Scientist: The target is a Spo0E family aspartyl-phosphate phosphatase from Lysinibacillus yapensis: MISSEDLLLIDQIVELQKHLIEVGTSKGLDHPETLKCSEEMDRLLNKFRSIYWESPNYFQQLLEIIKSKVH

The starting nanobody, numbered sequentially rather than by an antibody scheme, is: QVQLVESGGGLVQAGGSLRLSCAASGRTSSINNMGWFRQAQGKEREFVATIIVIFGFTYYTNSVKGRFTISRDDATNTVYLQMNSLKPEDTAIYYCAATISRRTVPLFSARDADYWGQGTQVTVSS

Structure prediction before any mutation:
């Protein structure tokens, strides 16, 4: 069963991806706002990656959810 | 140790298409990001597109959005750049780049790349 905490993390990653693309498009990839957004994305993706070390099968299940939502 | 080898460059008329390939070999399991940069004569190397390997998230410089698509084949550790609707201003040497950092920050800057390919020439004639 997928925890509510992990579902929230997935939603945060998906929303931040949308924002990173938007700010990168409107202000450029080297703009301070884009860089701040990129750093926050790094933090969330590393937190998500840590799940792999605990349970690779559960990680893969969550990864497929992320991929389905980011299309 | 990672080696990157680009292929698929060439001469094409404006409006045409090319597909670039970048095959990675060696310690490829440590690769976090792969991407494409380009360098036109007399200019600095600039970001084109990148993919975060494990997540498949892709990012593009504005001038190529809608025309270029980056993709990856996990089985062969090969990254592709499909280049459609090519323009003379796309003429450059295209370089494949990779990072092996634990950080998952998208590879937007050439300074952050750990490995580079030799480059492949793309020439778009009018």
């Amino acid at each position: 069963m997928i925890s509510s905490e992990d579902l929230l993390l997935i939603d945060q990653i998906v929303e931040l991806q949308k924002h990173l693309i938007e700010v990168g498009t409107s202000k450029g990839l080297d703009h301070p706002e884009t860089l701040k957004c990129s750093e926050e994305m790094d933090r969330l993706l590393n937190k998500f990656r840590s799940i792999y070390w605990e349970s690779p099968n559960y990680f893969q299940q969550l990864l497929e959810i992320i991929k389905s939502k980011v299309h | 140790q990672v080696q990157l080898v680009e292929s698929g460059g060439g001469l094409v008329q404006a409006g045409g298409s090319l597909r670039l390939s970048c095959a990675a070999s060696g310690r490829t399991s440590s690769i976090n990001n792969m991407g494409w940069f380009r360098q036109a004569q007399g200019k600095e190397r600039e970001f084109v597109a990148t993919i975060i390997v494990i997540f498949g998230f892709t990012y593009y410089t504005n001038s190529v959005k809608g025309r270029f698509t980056i993709s990856r084949d996990d089985a062969t550790n090969t990254v592709y750049l499909q280049m459609n609707s090519l323009k003379p201003e796309d003429t450059a040497i295209y370089y494949c780049a990779a990072t092996i950092s634990r950080r998952t920050v998208p590879l937007f800057s050439a300074r952050d790349a750990d490995y580079w390919g030799q480059g492949t020439q793309v020439t778009v004639s009018s």

Where does it sit?

Colleague: On a mostly helical surface. CDR2 meets a hydrophobic patch around target Leu45, CDR3 lies by target Asp42, and the framework reaches target Thr25 and Leu29. All structures and mutation effects here come from computational prediction, not measurement.

Scientist: What does the first trial, F57I/F108L, do?

Colleague: It underperforms badly in silico. In the parent sequence, meaning the best so far, CDR2's Phe57 rests against target Ile13, Gln17, Met41, Leu45, Ile66 and Val70, while CDR3's Phe108 covers target Leu29. With smaller aliphatic replacements, no reliable pose emerges. Either ring could be the costly loss.

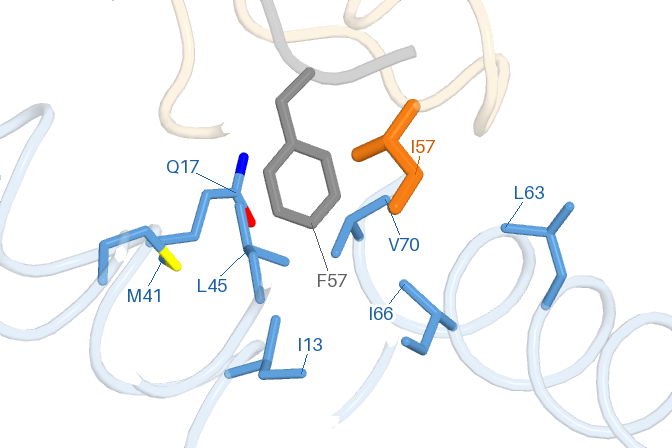
F57I among target Ile13, Met41, Leu45 and Ile66, with the old side chain gray, the new orange and the target blue. The close-ups each come from a single predicted structure, whose polar contacts are dashed; only those that persist from model to model count as bonds in the text.

Scientist: And I52S/P106F/F108L?

Colleague: That is predicted to be severely damaging, leaving the placement uncertain. Binder Ile52 only grazes target Leu45, and Pro106 skims target Leu20 and Ser38. Light contacts need not mean spare room for a ring, though losing Phe108 could also be responsible.

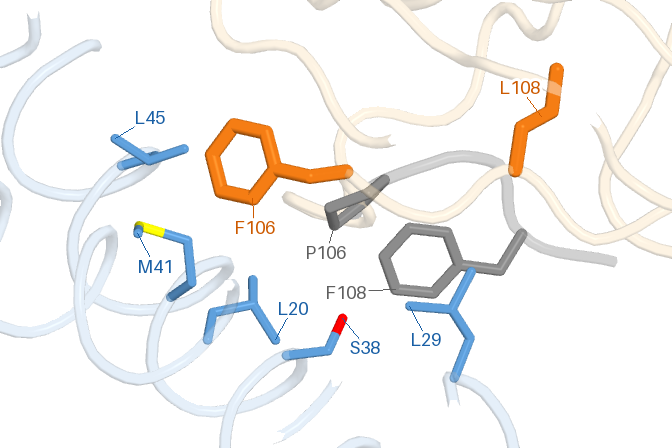
P106F and F108L, laid onto the earlier pose, near target Leu20, Leu29 and Ser38.

Scientist: How does I54L/A113Y fare?

Colleague: It outperforms the parent sequence in silico and replaces it. In CDR2, Ile54 contacts target Phe59; leucine adds target Arg49 and Leu63, although binder Phe57 loses target Met41. Branching farther from the backbone may suit this patch. CDR3 position 113 has no steady contact either way, but the mutations aren't tested separately.

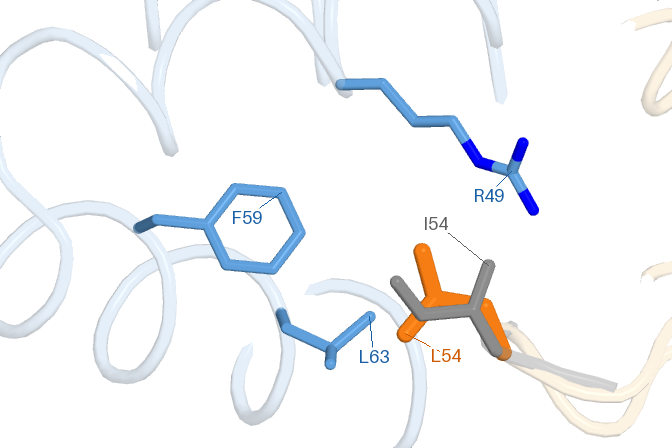
I54L beside target Arg49, Phe59 and Leu63.

Scientist: What about F55M/R103Y/F108I?

Colleague: The trial underperforms by a wide margin in silico, and the pose shifts. At CDR2 position 55, methionine trades phenylalanine's target partners, Leu45, Phe48 and Leu63, for Met41 and Ile66. Binder Tyr103 hydrogen-bonds to target Asp42 and Arg49, but Ile108 hardly reaches target Leu29. The new bonds apparently cannot offset the disrupted packing.

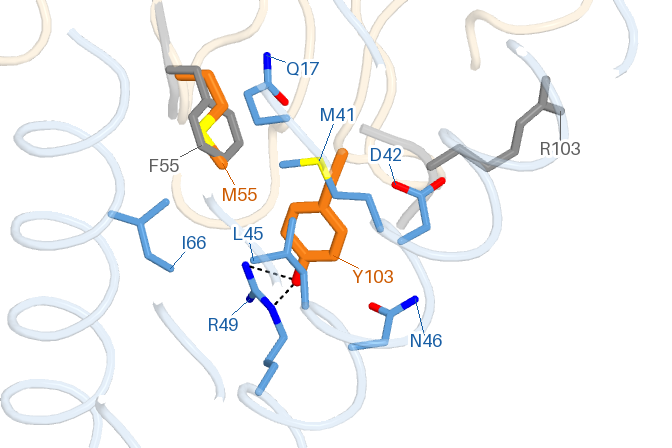
F55M and R103Y, with the old binder laid onto the new pose, near target Met41, Asp42, Arg49 and Ile66.

Scientist: Next is T58I/P106G/L107K.

Colleague: This is predicted to be advantageous and becomes the parent sequence. Glycine gives up Pro106's contacts with target Leu20 and Ser38, binder position 58 still just brushes target Gln17, and Lys107 has no steady partner. The gains lie elsewhere: binder Phe57 regains target Met41, Val105 meets target Glu39, and framework Asn62 hydrogen-bonds to target Gly24's backbone. Perhaps a more flexible CDR3 settles better.

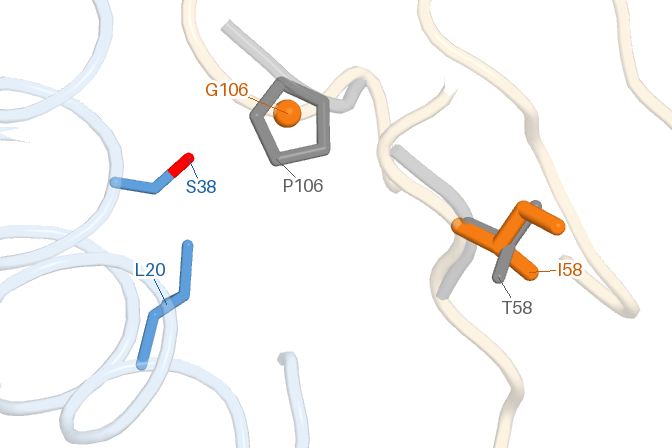
P106G and T58I, shown with target Leu20 and Ser38.

Scientist: And L54I/F57V/T104H?

Colleague: Heavily damaging, by prediction, with no dependable pose. It reverses the leucine substitution, shrinks binder Phe57 and enlarges Thr104, whose backbone hydrogen-bonds to target Asp42. Valine probably cannot span the ring's hydrophobic patch, but the blame may be shared.

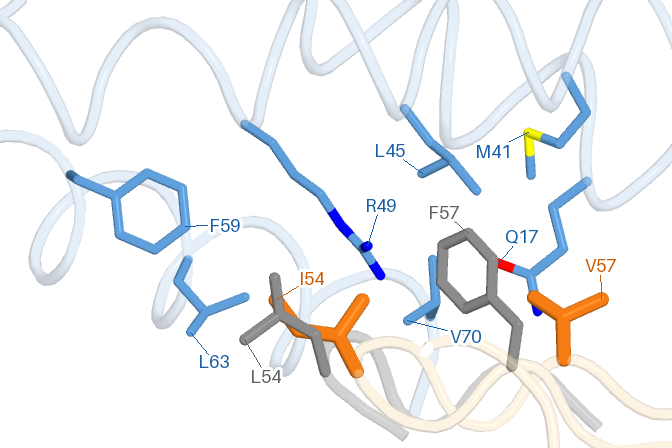
F57V and L54I near target Met41, Leu45, Arg49 and Phe59.

Scientist: What happens with Y59G/V105Y?

Colleague: It sharply underperforms in silico and finds no convincing placement. CDR2's Tyr59 hydrogen-bonds to target Gln17 and leans on target Leu20; glycine has no side chain for either job. Binder Val105 nestles against target Glu39 and Asp42, where tyrosine may be too bulky.

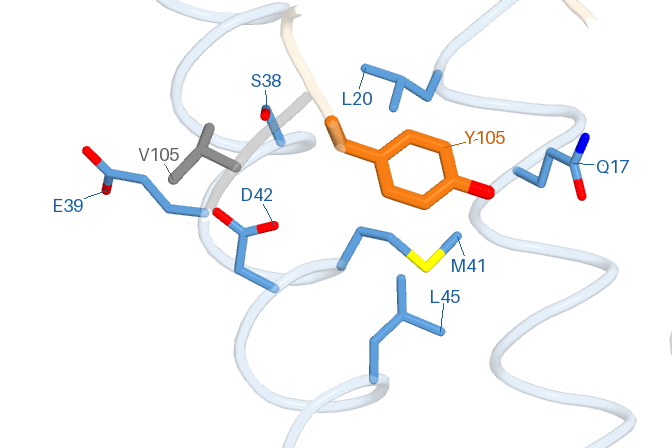
V105Y near target Ser38, Glu39, Met41 and Asp42.

Scientist: How about F55W/R102T?

Colleague: The pair is predicted to be strongly damaging. Tryptophan keeps target Leu45, Phe48 and Leu63, exchanging Arg49 for Phe59. Threonine drops binder Arg102's faint contacts with target Asn46 and Arg49, and the Gly24 bond and Glu39 contact on the target disappear. The larger ring may nudge the binder aside, though R102T could contribute.

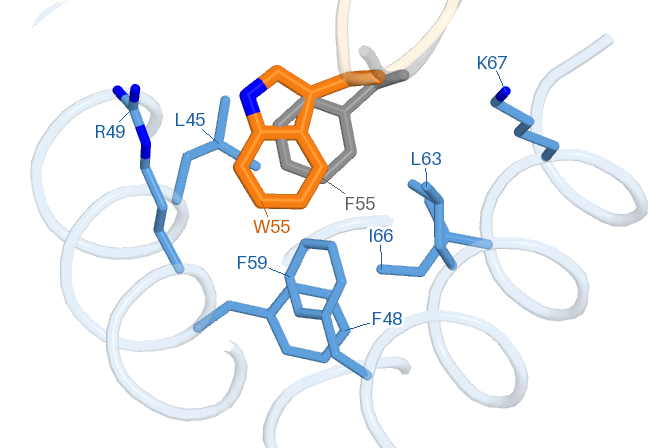
F55W against target Leu45, Phe48, Phe59 and Leu63.

Scientist: And F55D alone?

Colleague: It underperforms drastically in silico, and the pose becomes unreliable. Binder Phe55 sits among target Leu45, Phe48, Arg49 and Leu63. Aspartate removes that packing and puts a charge in largely nonpolar surroundings, a cost the nearby arginine apparently cannot repay.

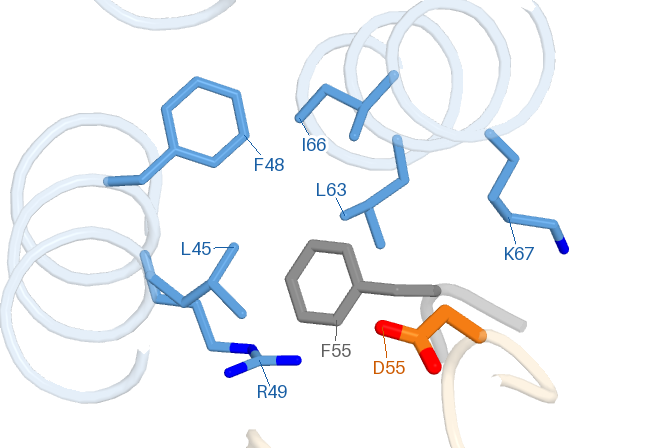
F55D among target Leu45, Phe48, Arg49 and Leu63.

Scientist: What about F55L?

Colleague: It is predicted to be damaging, though less so than aspartate. Leucine touches target Leu45 and Ile66 but loses Phe48, Arg49 and Leu63, while binder Phe57 slips off Leu45. Hydrophobicity alone seems insufficient; phenylalanine's size and flat shape probably matter too.

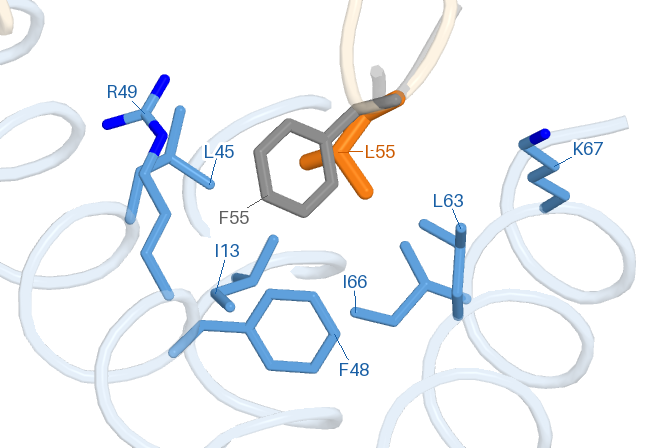
F55L with target Leu45, Phe48, Leu63 and Ile66.

Scientist: How does Y59W/F108L do?

Colleague: In silico it underperforms considerably. Tryptophan still lies against target Gln17 and Leu20 but loses tyrosine's hydrogen bond, and Leu108 still contacts target Leu29. Binder Asn62 loses its bond to target Gly24 and its packing on Thr25. Keeping the same neighbours seems not to guarantee the same fit.

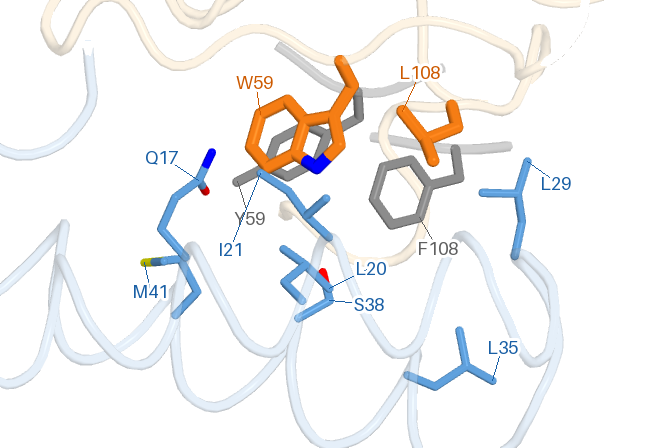
Y59W and F108L near target Gln17, Leu20 and Leu29.

Scientist: And F55T/Y59D/F108L?

Colleague: The prediction is severely damaging, with no trustworthy pose. The binder gives up rings facing target Phe48, Leu20 and Leu29 all at once. Small polar residues at 55 and 59 presumably cover those nonpolar surfaces poorly.

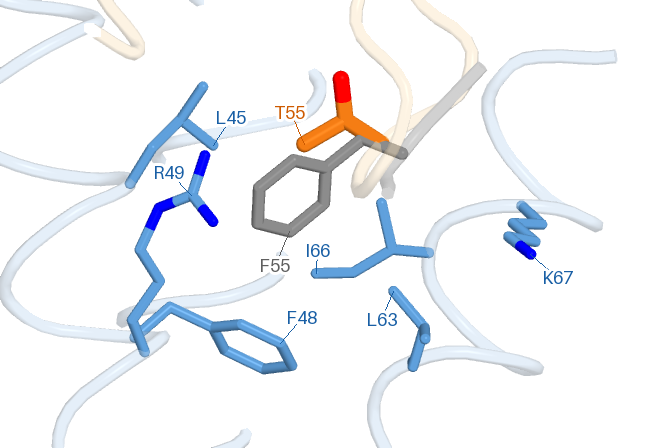
F55T, laid onto the earlier pose, near target Leu45, Phe48 and Leu63.

Scientist: What does F57D/R103F give?

Colleague: A variant that underperforms greatly in silico and cannot be placed with confidence. Binder Arg103 only skirts target Asn46, whereas Phe57 is surrounded by target Ile13, Met41, Leu45 and Ile66. A carboxylate in that greasy setting is the likelier culprit.

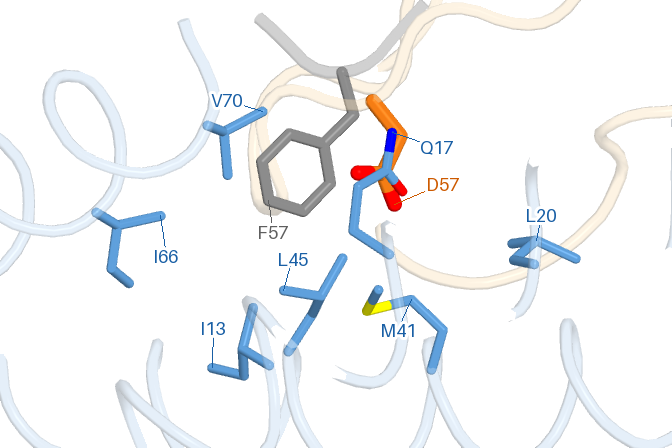
F57D, laid onto the earlier pose, among target Ile13, Met41, Leu45 and Ile66.

Scientist: How about N32Q/Y59N/T104L?

Colleague: It is predicted to be damaging. In CDR1, glutamine turns a glancing contact with target Arg49 into a hydrogen bond. Binder Leu104 keeps the backbone bond to target Asp42 and adds packing on target Leu45 and Arg49. But Asn59 loses the bond to target Gln17 and scarcely reaches Leu20, which may outweigh both gains.

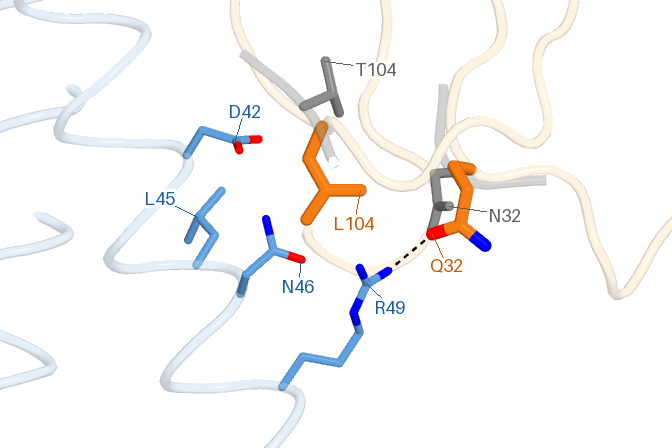
T104L and N32Q near target Asp42, Leu45 and Arg49.

Scientist: And I52L/F55L/T104Y?

Colleague: This underperforms in silico too. Binder position 52 stays marginal, while Tyr104 adds packing on target Leu45, Asn46 and Arg49, plus a hydrogen bond to that arginine. Leu55 again misses target Phe48 and Leu63, and binder Phe57 loses target Leu45 and Ile66. F55L alone is unfavorable, so it could account for this.

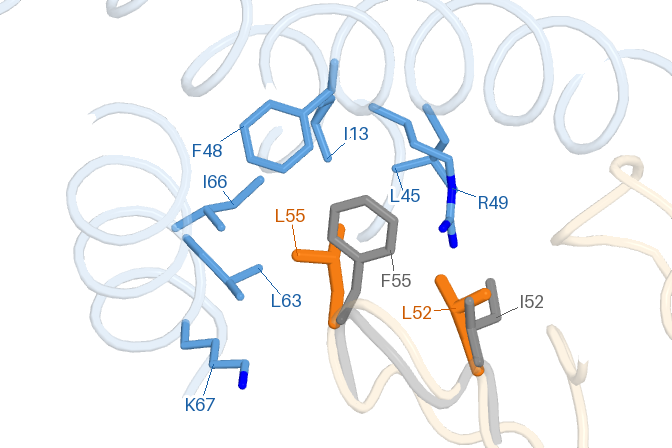
F55L and I52L near target Leu45, Phe48, Arg49 and Ile66.

Scientist: What about D112N?

Colleague: It is predicted to be advantageous and is carried forward. Neither aspartate nor asparagine at this CDR3 position steadily touches the target, so contacts don't explain it. Removing a negative charge might alter the loop's shape or ease its approach to acidic target residues.

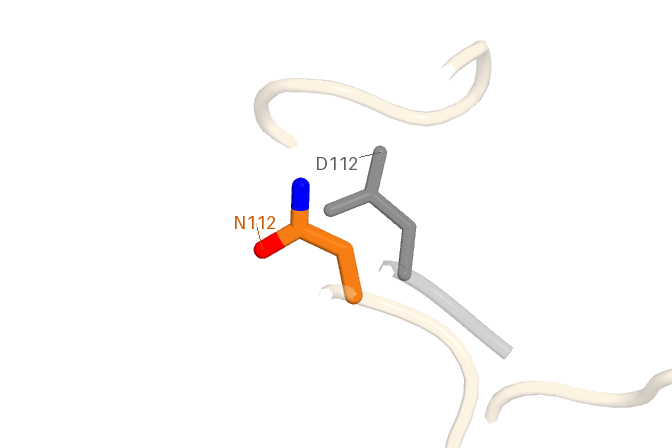
D112N, with no target residue close enough to be drawn.

Scientist: Which design is best overall?

Colleague: That one. It carries I54L/T58I/P106G/L107K/D112N/A113Y, has a confidently predicted interface and far outperforms the start in silico: QVQLVESGGGLVQAGGSLRLSCAASGRTSSINNMGWFRQAQGKEREFVATIIVLFGFIYYTNSVKGRFTISRDDATNTVYLQMNSLKPEDTAIYYCAATISRRTVGKFSARNYDYWGQGTQVTVSS

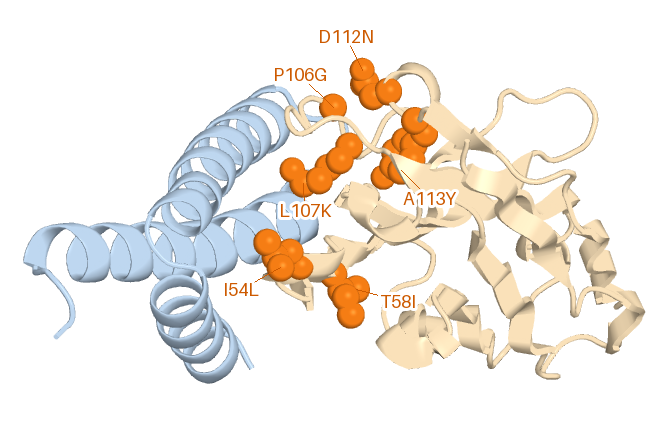
The final complex, target pale blue and binder pale orange, with side chains that differ from the start as orange spheres.

Scientist: So what does this target want?

Colleague: The predictions favor a hydrophobic CDR2, with Phe55 against target Leu45, Phe48 and Leu63, Phe57 against target Ile13, Met41 and Ile66, and Leu54 by target Phe59. Binder Tyr59 supplies both a ring for target Leu20 and a hydrogen bond to target Gln17. The evidence is cleanest at position 55, the only one of these mutated alone.

In the final model, CDR3 handles the polar side: Val105's backbone bonds to target Asp42, and Lys107 now forms a salt bridge with Asp42 and a hydrogen bond to target Ser38. Neutral asparagine is preferred to aspartate at 112. Binder Phe47 and Phe108 cover target Leu29, while Asn62 and Lys65 hydrogen-bond to target Thr25.

The predictions disfavor shrinking or charging the CDR2 aromatics, and neither variant with tryptophan there improves matters. Every trial replacing Phe108 also falls far behind, though always with other mutations. Extra contacts around target Arg49 don't appear to compensate for giving up those rings.